# A nanobody against Listeria booriae N-acetylglutamate synthase

The starting design was a nanobody that lay across a set of strands on its target, N-acetylglutamate synthase from Listeria booriae, touching it with all three CDR loops and part of the framework. All structures and binding effects here were model predictions, and experiments might show otherwise.

Target sequence: MVNYHGKKFKVVENSDNGEVSENTIFHYFQDDDVISGTYSGGEIENGTLIGVVNPDGSLDFRYNHVSIHKRVRSGMCHSVPEFLPNGKLRMHEEWQWNGLERDSGNSIVEEI

Starting nanobody: EVQLVESGGGLVQPGGSLTLSCAASGSVSDIIHTAWYRQAPGKKRELVAGIFRRGRTVYMDSVKGRFTISRDNAKNSVYLQMNSLRAEDTAVYYCAAKTFSEERLTIQYWGQGTLVTVSS

Co-folded model of the target and the binder:
Amino acid sequence: MVNYHGKKFKVVENSDNGEVSENTIFHYFQDDDVISGTYSGGEIENGTLIGVVNPDGSLDFRYNHVSIHKRVRSGMCHSVPEFLPNGKLRMHEEWQWNGLERDSGNSIVEEI
Amino acid sequence: EVQLVESGGGLVQPGGSLTLSCAASGSVSDIIHTAWYRQAPGKKRELVAGIFRRGRTVYMDSVKGRFTISRDNAKNSVYLQMNSLRAEDTAVYYCAAKTFSEERLTIQYWGQGTLVTVSS
Repeated sequence: MVNYHGKKFKVVENSDNGEVSENTIFHYFQDDDVISGTYSGGEIENGTLIGVVNPDGSLDFRYNHVSIHKRVRSGMCHSVPEFLPNGKLRMHEEWQWNGLERDSGNSIVEEI
Repeated sequence: EVQLVESGGGLVQPGGSLTLSCAASGSVSDIIHTAWYRQAPGKKRELVAGIFRRGRTVYMDSVKGRFTISRDNAKNSVYLQMNSLRAEDTAVYYCAAKTFSEERLTIQYWGQGTLVTVSS
């Protein structure tokens, strides 16, 4: 079972239509099978996420944030863990903005 | 709603190969991730390999270099090519597809499973 509590992640890749970048840091918290977290840095002034840890260790969460330009956006994310040789996590993520277009992308974040 | 039908399981000798297929129907454009899981007797179901809508793949360590997941969008099908099979690969293999859901974050759909037996 993967334990995310207290882990920090940096963005190593994101689609062009995403708003997080290599300057964005995520801080995860976990209580049983509930995941939550905050993120900030780069164009993100403050963000939060909340969701679940699946039995296979993957995550499903909703996220929302305010940018440095004061735009508020939200979406959903499915995140799949890969253990790196050093024991740290790399998360492969498919995300989708809320809204009529349901614009989507992918990202990779790695444990610091 | 998504329906999944697996095929390709069977009995194979150690070192052999099999290709599993997973045909998807229904709301296939909503699928964000398709994966193969397996469950051996007395073991928990575990993720074997997955492929995201945009083509990125993830594998469990014990199958890296031996298994390949791929997708044919024209046929709405996902495949698992299994090479250099070992006795510990014996399991029921399940295809699973995930969609985003406003009510439940995501919904996961499962196929019926196909048995792979690796034995002399």

Numbering runs sequentially along each chain, not by an antibody scheme.

In the middle of the site sat the target's His78, with the binder's Ile32, His33 and Lys98 gathered around it. On one side, CDR2 covered the target's Val80, His92 and Glu94. On the other, CDR3 reached the target's Asp60 and Arg62 and laid its own Phe100 over a patch around Met76.

Each mutant was made from the template, meaning the best design so far.

## The loops across the strands

From what the model said, I32S, V58I and K98R together likely diminished binding greatly. In the template, Ile32 had rested on the target's His78 and Glu94, Val58 had touched its Val80 and His92, and Lys98 had paired with its Asp60. The mutant could not be placed reliably, so there were no new contacts to explain the loss.

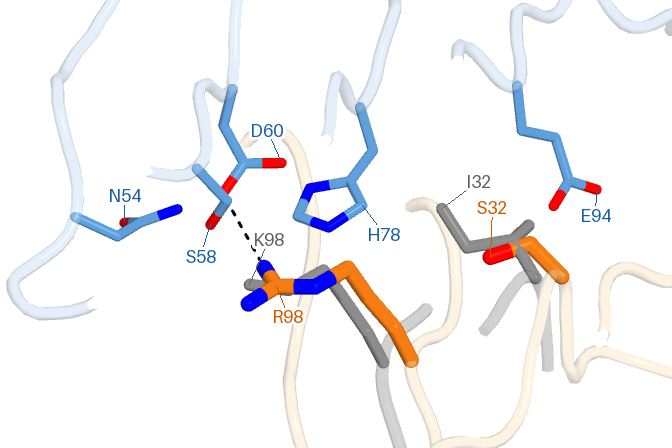
K98R and I32S near the target's Asp60, His78 and Glu94, with old side chains gray, new ones orange and target residues blue. Only one of the repeated predictions is pictured each time, with dashes for its possible hydrogen bonds; some don't hold up in repeat predictions, and the text doesn't count them.

The set F52L, R56K and T106P fell far below the template in predicted binding. Phe52 had covered the target's Val80, His92 and Glu94, Arg56 had made a salt bridge to its Glu13, and Thr106 had hydrogen-bonded to its Asp60. Proline cannot donate such a bond, but without a trustworthy pose that was only one possible cause.

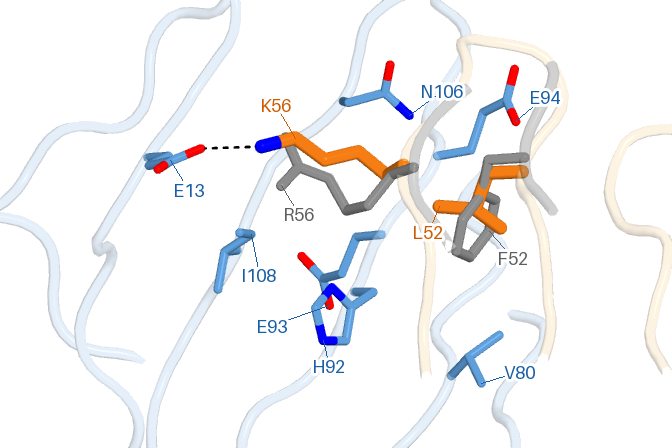
F52L and R56K with the target's Glu13, Val80, His92 and Glu94.

Swapping in F100I, S101W and E102W gave a much weaker predicted binder. Phe100 had spread across the target's Met76, Cys77 and Glu94 through Gln96, while the backbone of Glu102 had bonded to its Arg62. No dependable pose emerged. Losing the ring or adding two bulky tryptophans might each have upset the loop.

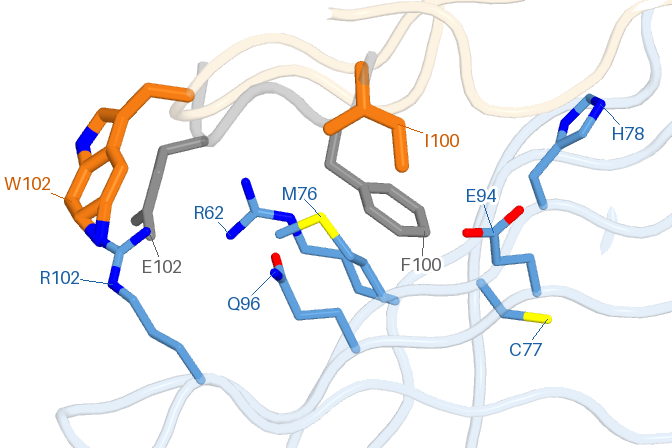
F100I and E102W with the target's Arg62, Met76, Cys77 and Gln96.

With I32S, V58I and R104Y, the binder was predicted to grip far worse, and its placement was uncertain. Arg104 had made no lasting contact with the target. The other two mutations were shared with the first mutant, which cast suspicion on that pair without isolating either.

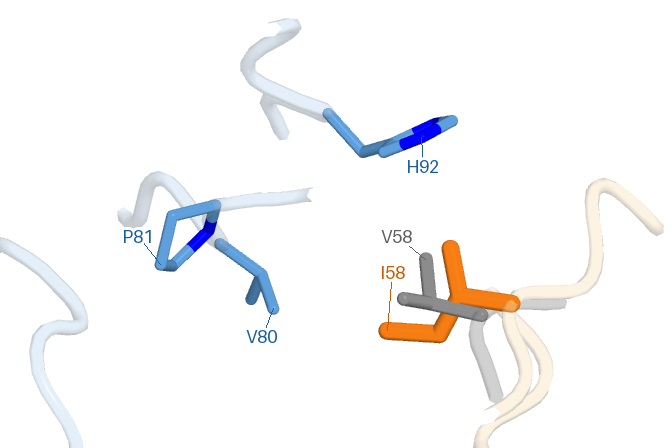
V58I beside the target's Val80, Pro81 and His92.

For the F52Y, S101T and L105N mutant, computed binding was far weaker than the template's. Leu105 had lain against the target's Asp60, Phe61 and Arg62, whereas Ser101 had only grazed the surface. Added polarity at binder positions 52 and 105 might have disturbed packing, but there was no reliable structure to check.

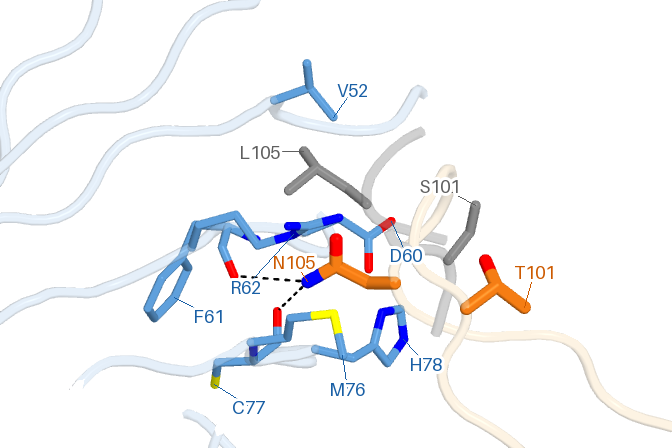
L105N and S101T with the target's Asp60, Phe61, Arg62 and Met76.

## Around the target's His78 and Asp60

According to the model, H33Y likely enhanced binding. His33 had touched the target's His78, and tyrosine kept that contact while also reaching its Val80. The larger ring seemed to span the histidine and its nonpolar neighbor. This mutant became the template.

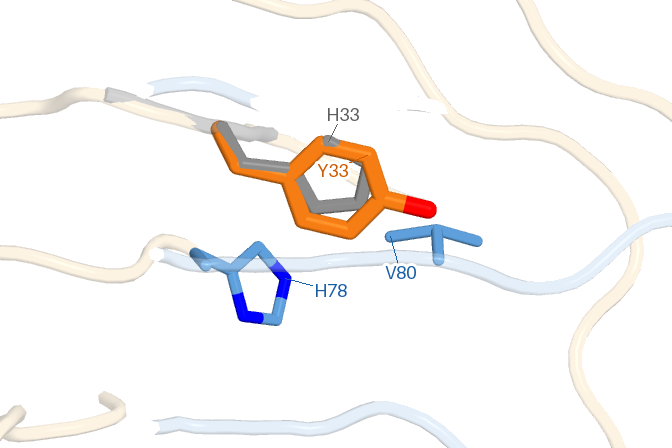
H33Y beside the target's His78 and Val80.

The combination I32L, F52Y and K98V underperformed the template by a wide predicted margin. All three original side chains had touched the target's His78, and valine could not replace the salt bridge from Lys98 to the target's Asp60. With no convincing pose, the cause stayed open.

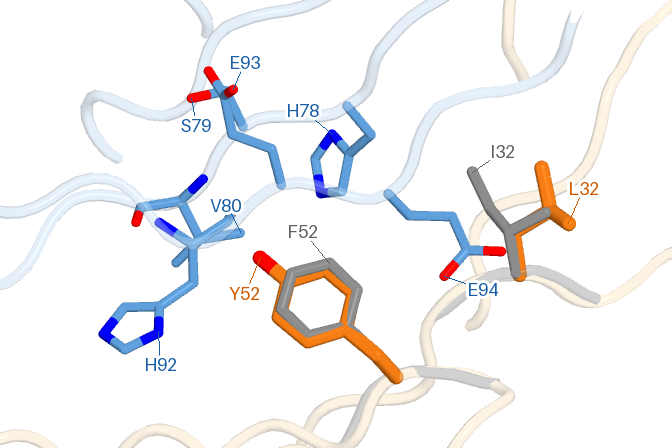
F52Y and I32L, laid onto the template's pose, with the target's His78, Val80, His92 and Glu94.

Putting in I32N, K98R and E102D left a much weaker binder in the model. Arg98 kept the salt bridge to the target's Asp60, and the binder's Asp102 even gained one to the target's Arg102. Asn32, however, gave up isoleucine's packing on the target's His78 and merely brushed its Glu94. That loss was a plausible cause, though it was not tested alone.

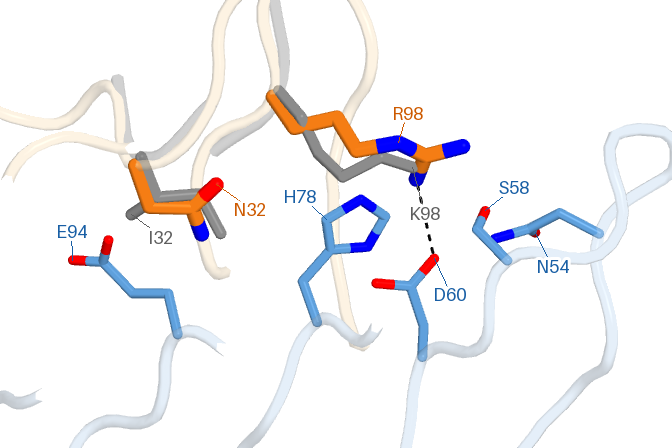
K98R and I32N with the target's Asp60, His78 and Glu94.

With K98Q alone, the predicted grip was far worse. Glutamine still lay against the target's His78, but the salt bridge to its Asp60 was gone. Because the packing survived, the positive charge appeared to be what mattered at this position.

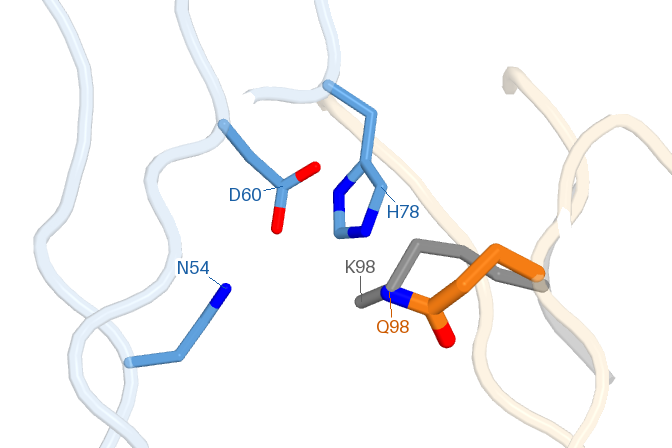
K98Q with the target's Asn54, Asp60 and His78.

## From the target's Glu94 to its Phe61

Next came the Y33H, R54G and T106L mutant, whose modelled binding was weaker than the template's. His33 no longer reached the target's Val80, Gly54 lost arginine's packing on its Gly105 and Asn106, and Leu106 traded a hydrogen bond to its Asp60 for contact with its Met76. Elsewhere, the backbone bond from Glu102 to the target's Arg62 was among the contacts lost. Undoing H33Y probably explained at least part of the decline.

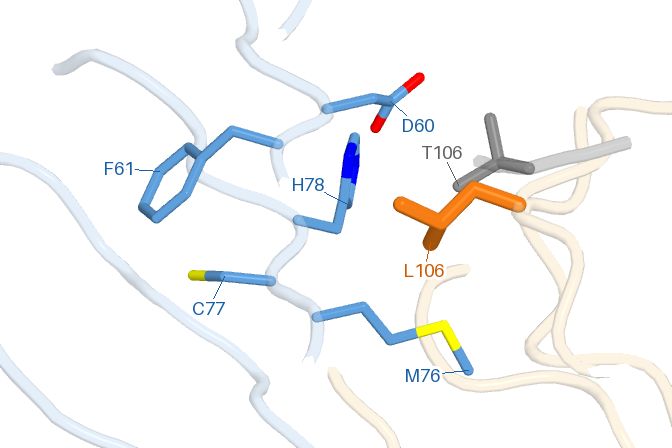
T106L with the target's Asp60, Met76 and His78.

By the model's account, F52T, R54G and L105V likely improved binding. All three side chains shrank. Of phenylalanine's broad footprint, Thr52 kept only the target's Glu94, and Gly54 now made a backbone hydrogen bond to that same residue. Val105 stayed on the target's Asp60 and Phe61, left its Gly51, Val52 and Arg62, and picked up its Met76, while the binder's Thr106 gained contact with His78. Smaller residues may have let the loops settle more snugly, and all three were carried into the new template.

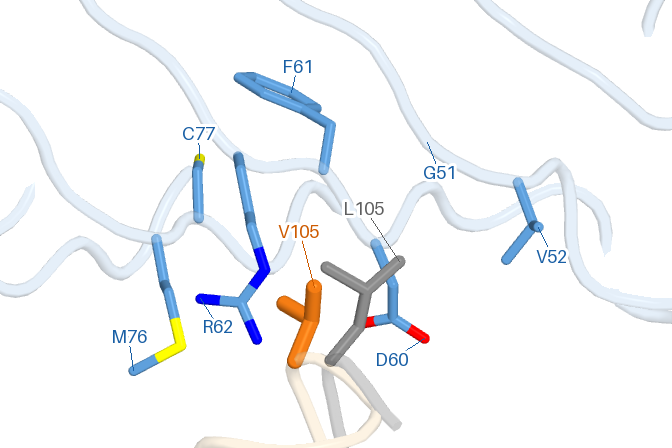
L105V with the target's Asp60, Phe61, Arg62 and Met76.

## The strand carrying the target's Met76, His78 and Val80

The single reversion Y33H fell far short of this template in the prediction. Histidine again touched the target's His78 but missed its Val80, and a new backbone bond from the binder's Arg53 to the target's Glu94 did not compensate. That strengthened the case for reaching Val80.

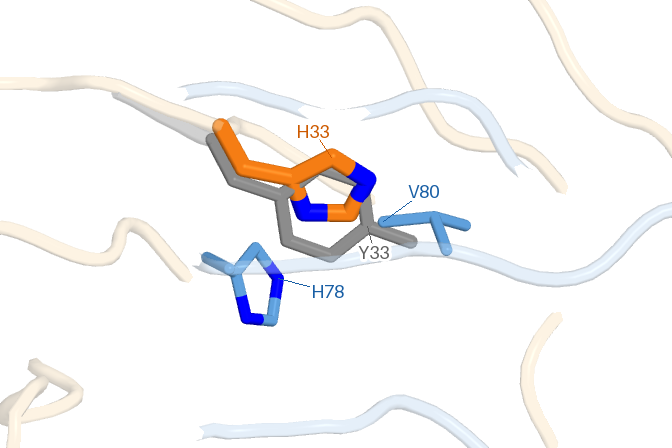
Y33H beside the target's His78 and Val80.

Swapping in Y33I produced a far weaker predicted binder. Isoleucine scarcely reached the target's His78 and lost its Val80. The binder's Tyr37, Gly54 and Arg56 also lost their polar links to the target's Asp56, Glu94 and Glu13, respectively. Being hydrophobic was apparently not enough, and the length and flat face of a ring seemed to count.

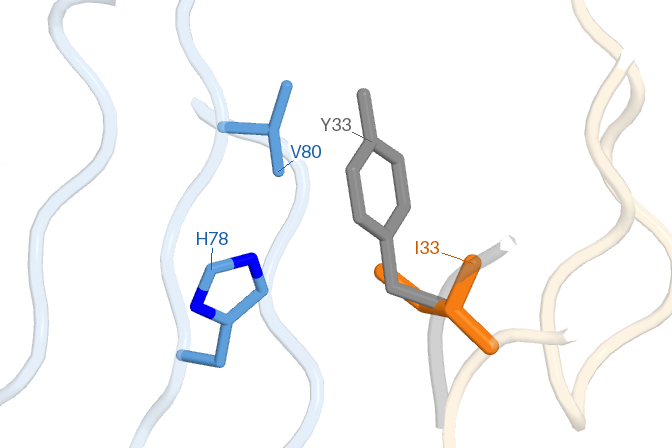
Y33I beside the target's His78 and Val80.

With V105L, the binder was expected to hold the target less well. Leucine returned to the target's Arg62 at the expense of its Met76, and the binder's Thr106 came off His78. This reversion isolated a benefit of valine, perhaps because the shorter side chain let its neighbor sit closer.

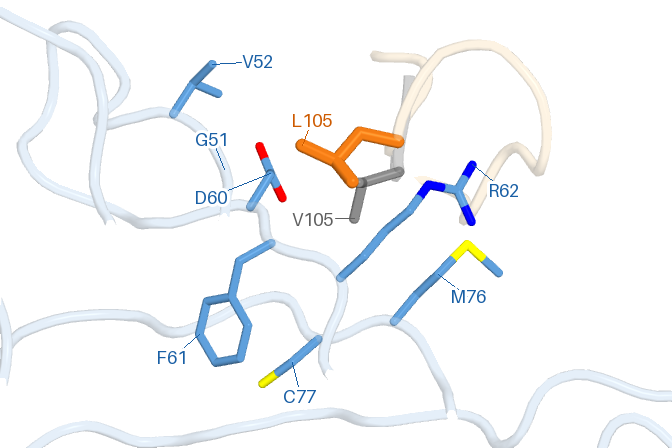
V105L with the target's Asp60, Phe61, Arg62 and Met76.

For the Y33F, R56Q and K98R mutant, predicted binding was stronger than the template's. Phe33 still spanned the target's His78 and Val80, suggesting that tyrosine's hydroxyl was dispensable, and Arg98 preserved the salt bridge to its Asp60. Gln56 stayed on the target's His92 but lost its Ile108 and the bridge to its Glu13, while Phe100 lost touch with its Glu94. These contacts did not explain the gain, and no single mutation could be credited. All three went into the template.

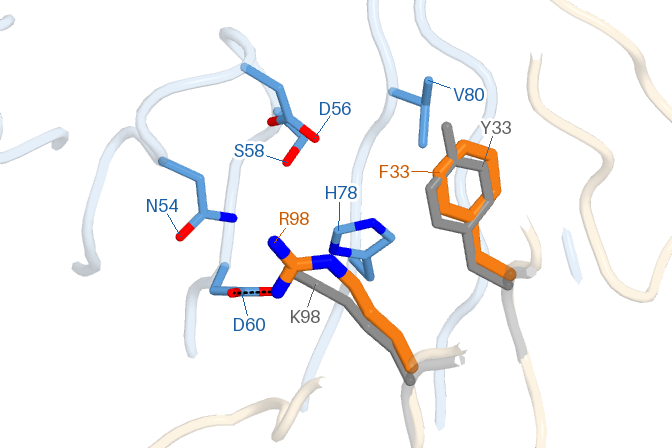
K98R and Y33F with the target's Asp60, His78 and Val80.

## The surface around the target's Glu94 and Gln96

The model indicated that F100Y likely weakened binding sharply. Phe100 had nestled against the target's Met76, Cys77, Trp95 and Gln96, and one added hydroxyl left the mutant without a credible pose. The patch may have lacked room, or a hydrogen-bonding partner, for that polar tip.

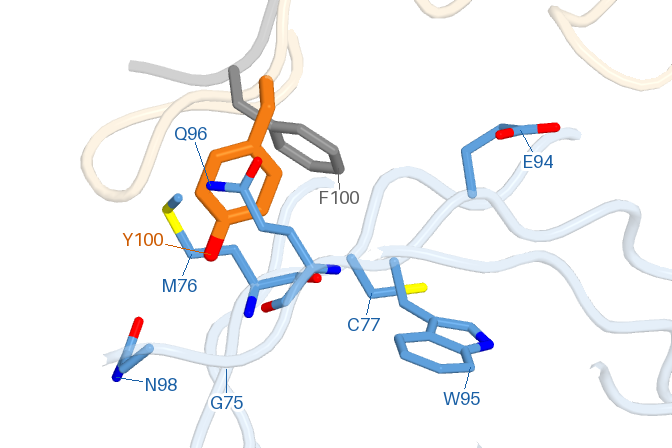
F100Y, laid onto the template's pose, with the target's Met76, Cys77, Trp95 and Gln96.

The set R53F, R98P and F100R trailed far behind the template in computed binding. It removed the charges that had paired with the target's Glu94 and Asp60, and replaced the ring on its Met76 patch with a charged side chain. Any of these could have been costly, and the mutant's position on the target was unresolved.

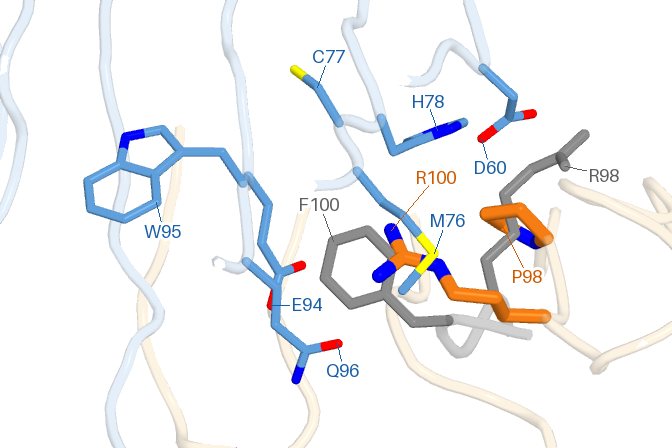
F100R and R98P with the target's Asp60, Met76, His78 and Trp95.

Once G54L, S101M and R104E were swapped in, predicted binding ended up much weaker. Binder positions 101 and 104 only skimmed the target before and after. Leu54 reached the target's Asn106 but lost the backbone bond to its Glu94, while Thr52 came off that glutamate and Phe33 came off the target's His78. New contacts from the binder's Arg53, Arg98 and Phe100 did not make up the difference. Bulk at position 54 may have shifted the fit, although the other mutations could have contributed.

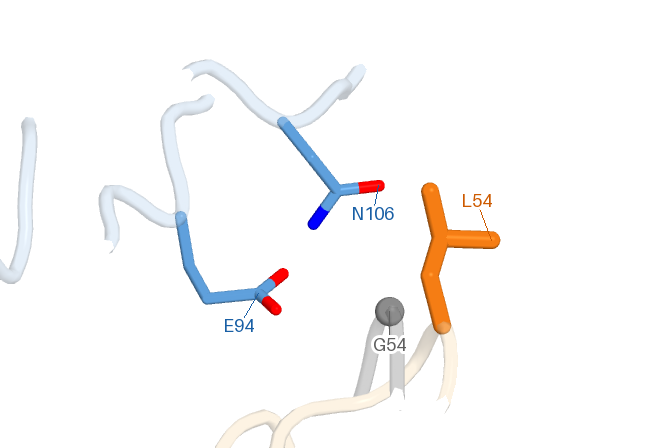
G54L beside the target's Glu94 and Asn106.

## The whole interface

The best design was the template formed by adding Y33F, R56Q and K98R. Relative to the start it carried H33F, F52T, R54G, R56Q, K98R and L105V, and it was predicted to bind far better, with a confidently modelled interface.

Final nanobody: EVQLVESGGGLVQPGGSLTLSCAASGSVSDIIFTAWYRQAPGKKRELVAGITRGGQTVYMDSVKGRFTISRDNAKNSVYLQMNSLRAEDTAVYYCAARTFSEERVTIQYWGQGTLVTVSS

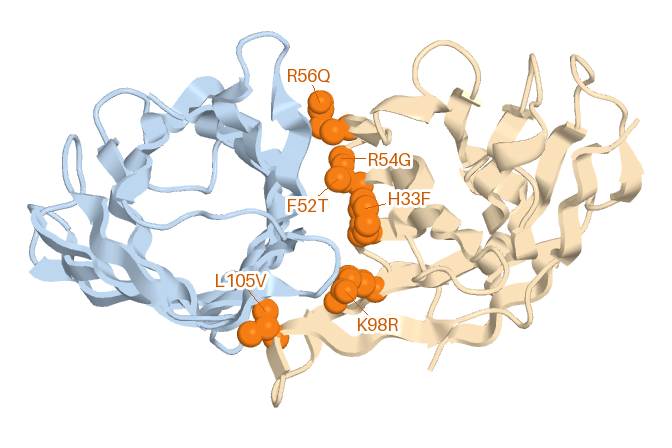
The whole final complex, with the target pale blue, the binder pale orange and side chains that differ from the start as orange spheres.

So what did this target want from a binder? The predictions most clearly favored a six-membered aromatic ring at position 33, spanning the target's His78 and Val80, and a lysine or arginine at 98, paired with its Asp60. They also favored phenylalanine at 100 on the target's Met76 and Trp95 patch, and valine over leucine at 105, beside its Phe61.

Other preferences were less certain, because those mutations came in groups. The best predicted binder kept Ile32 on the target's His78 and Thr106 hydrogen-bonded to its Asp60. It met the target's Glu94 with a small Thr52, a positive Arg53 and the backbone of Gly54.

The predictions argued against histidine or isoleucine at binder position 33, a neutral residue at 98 and even an added hydroxyl at 100. More tentatively, they argued against a small polar residue at 32 and a bulky one at 54.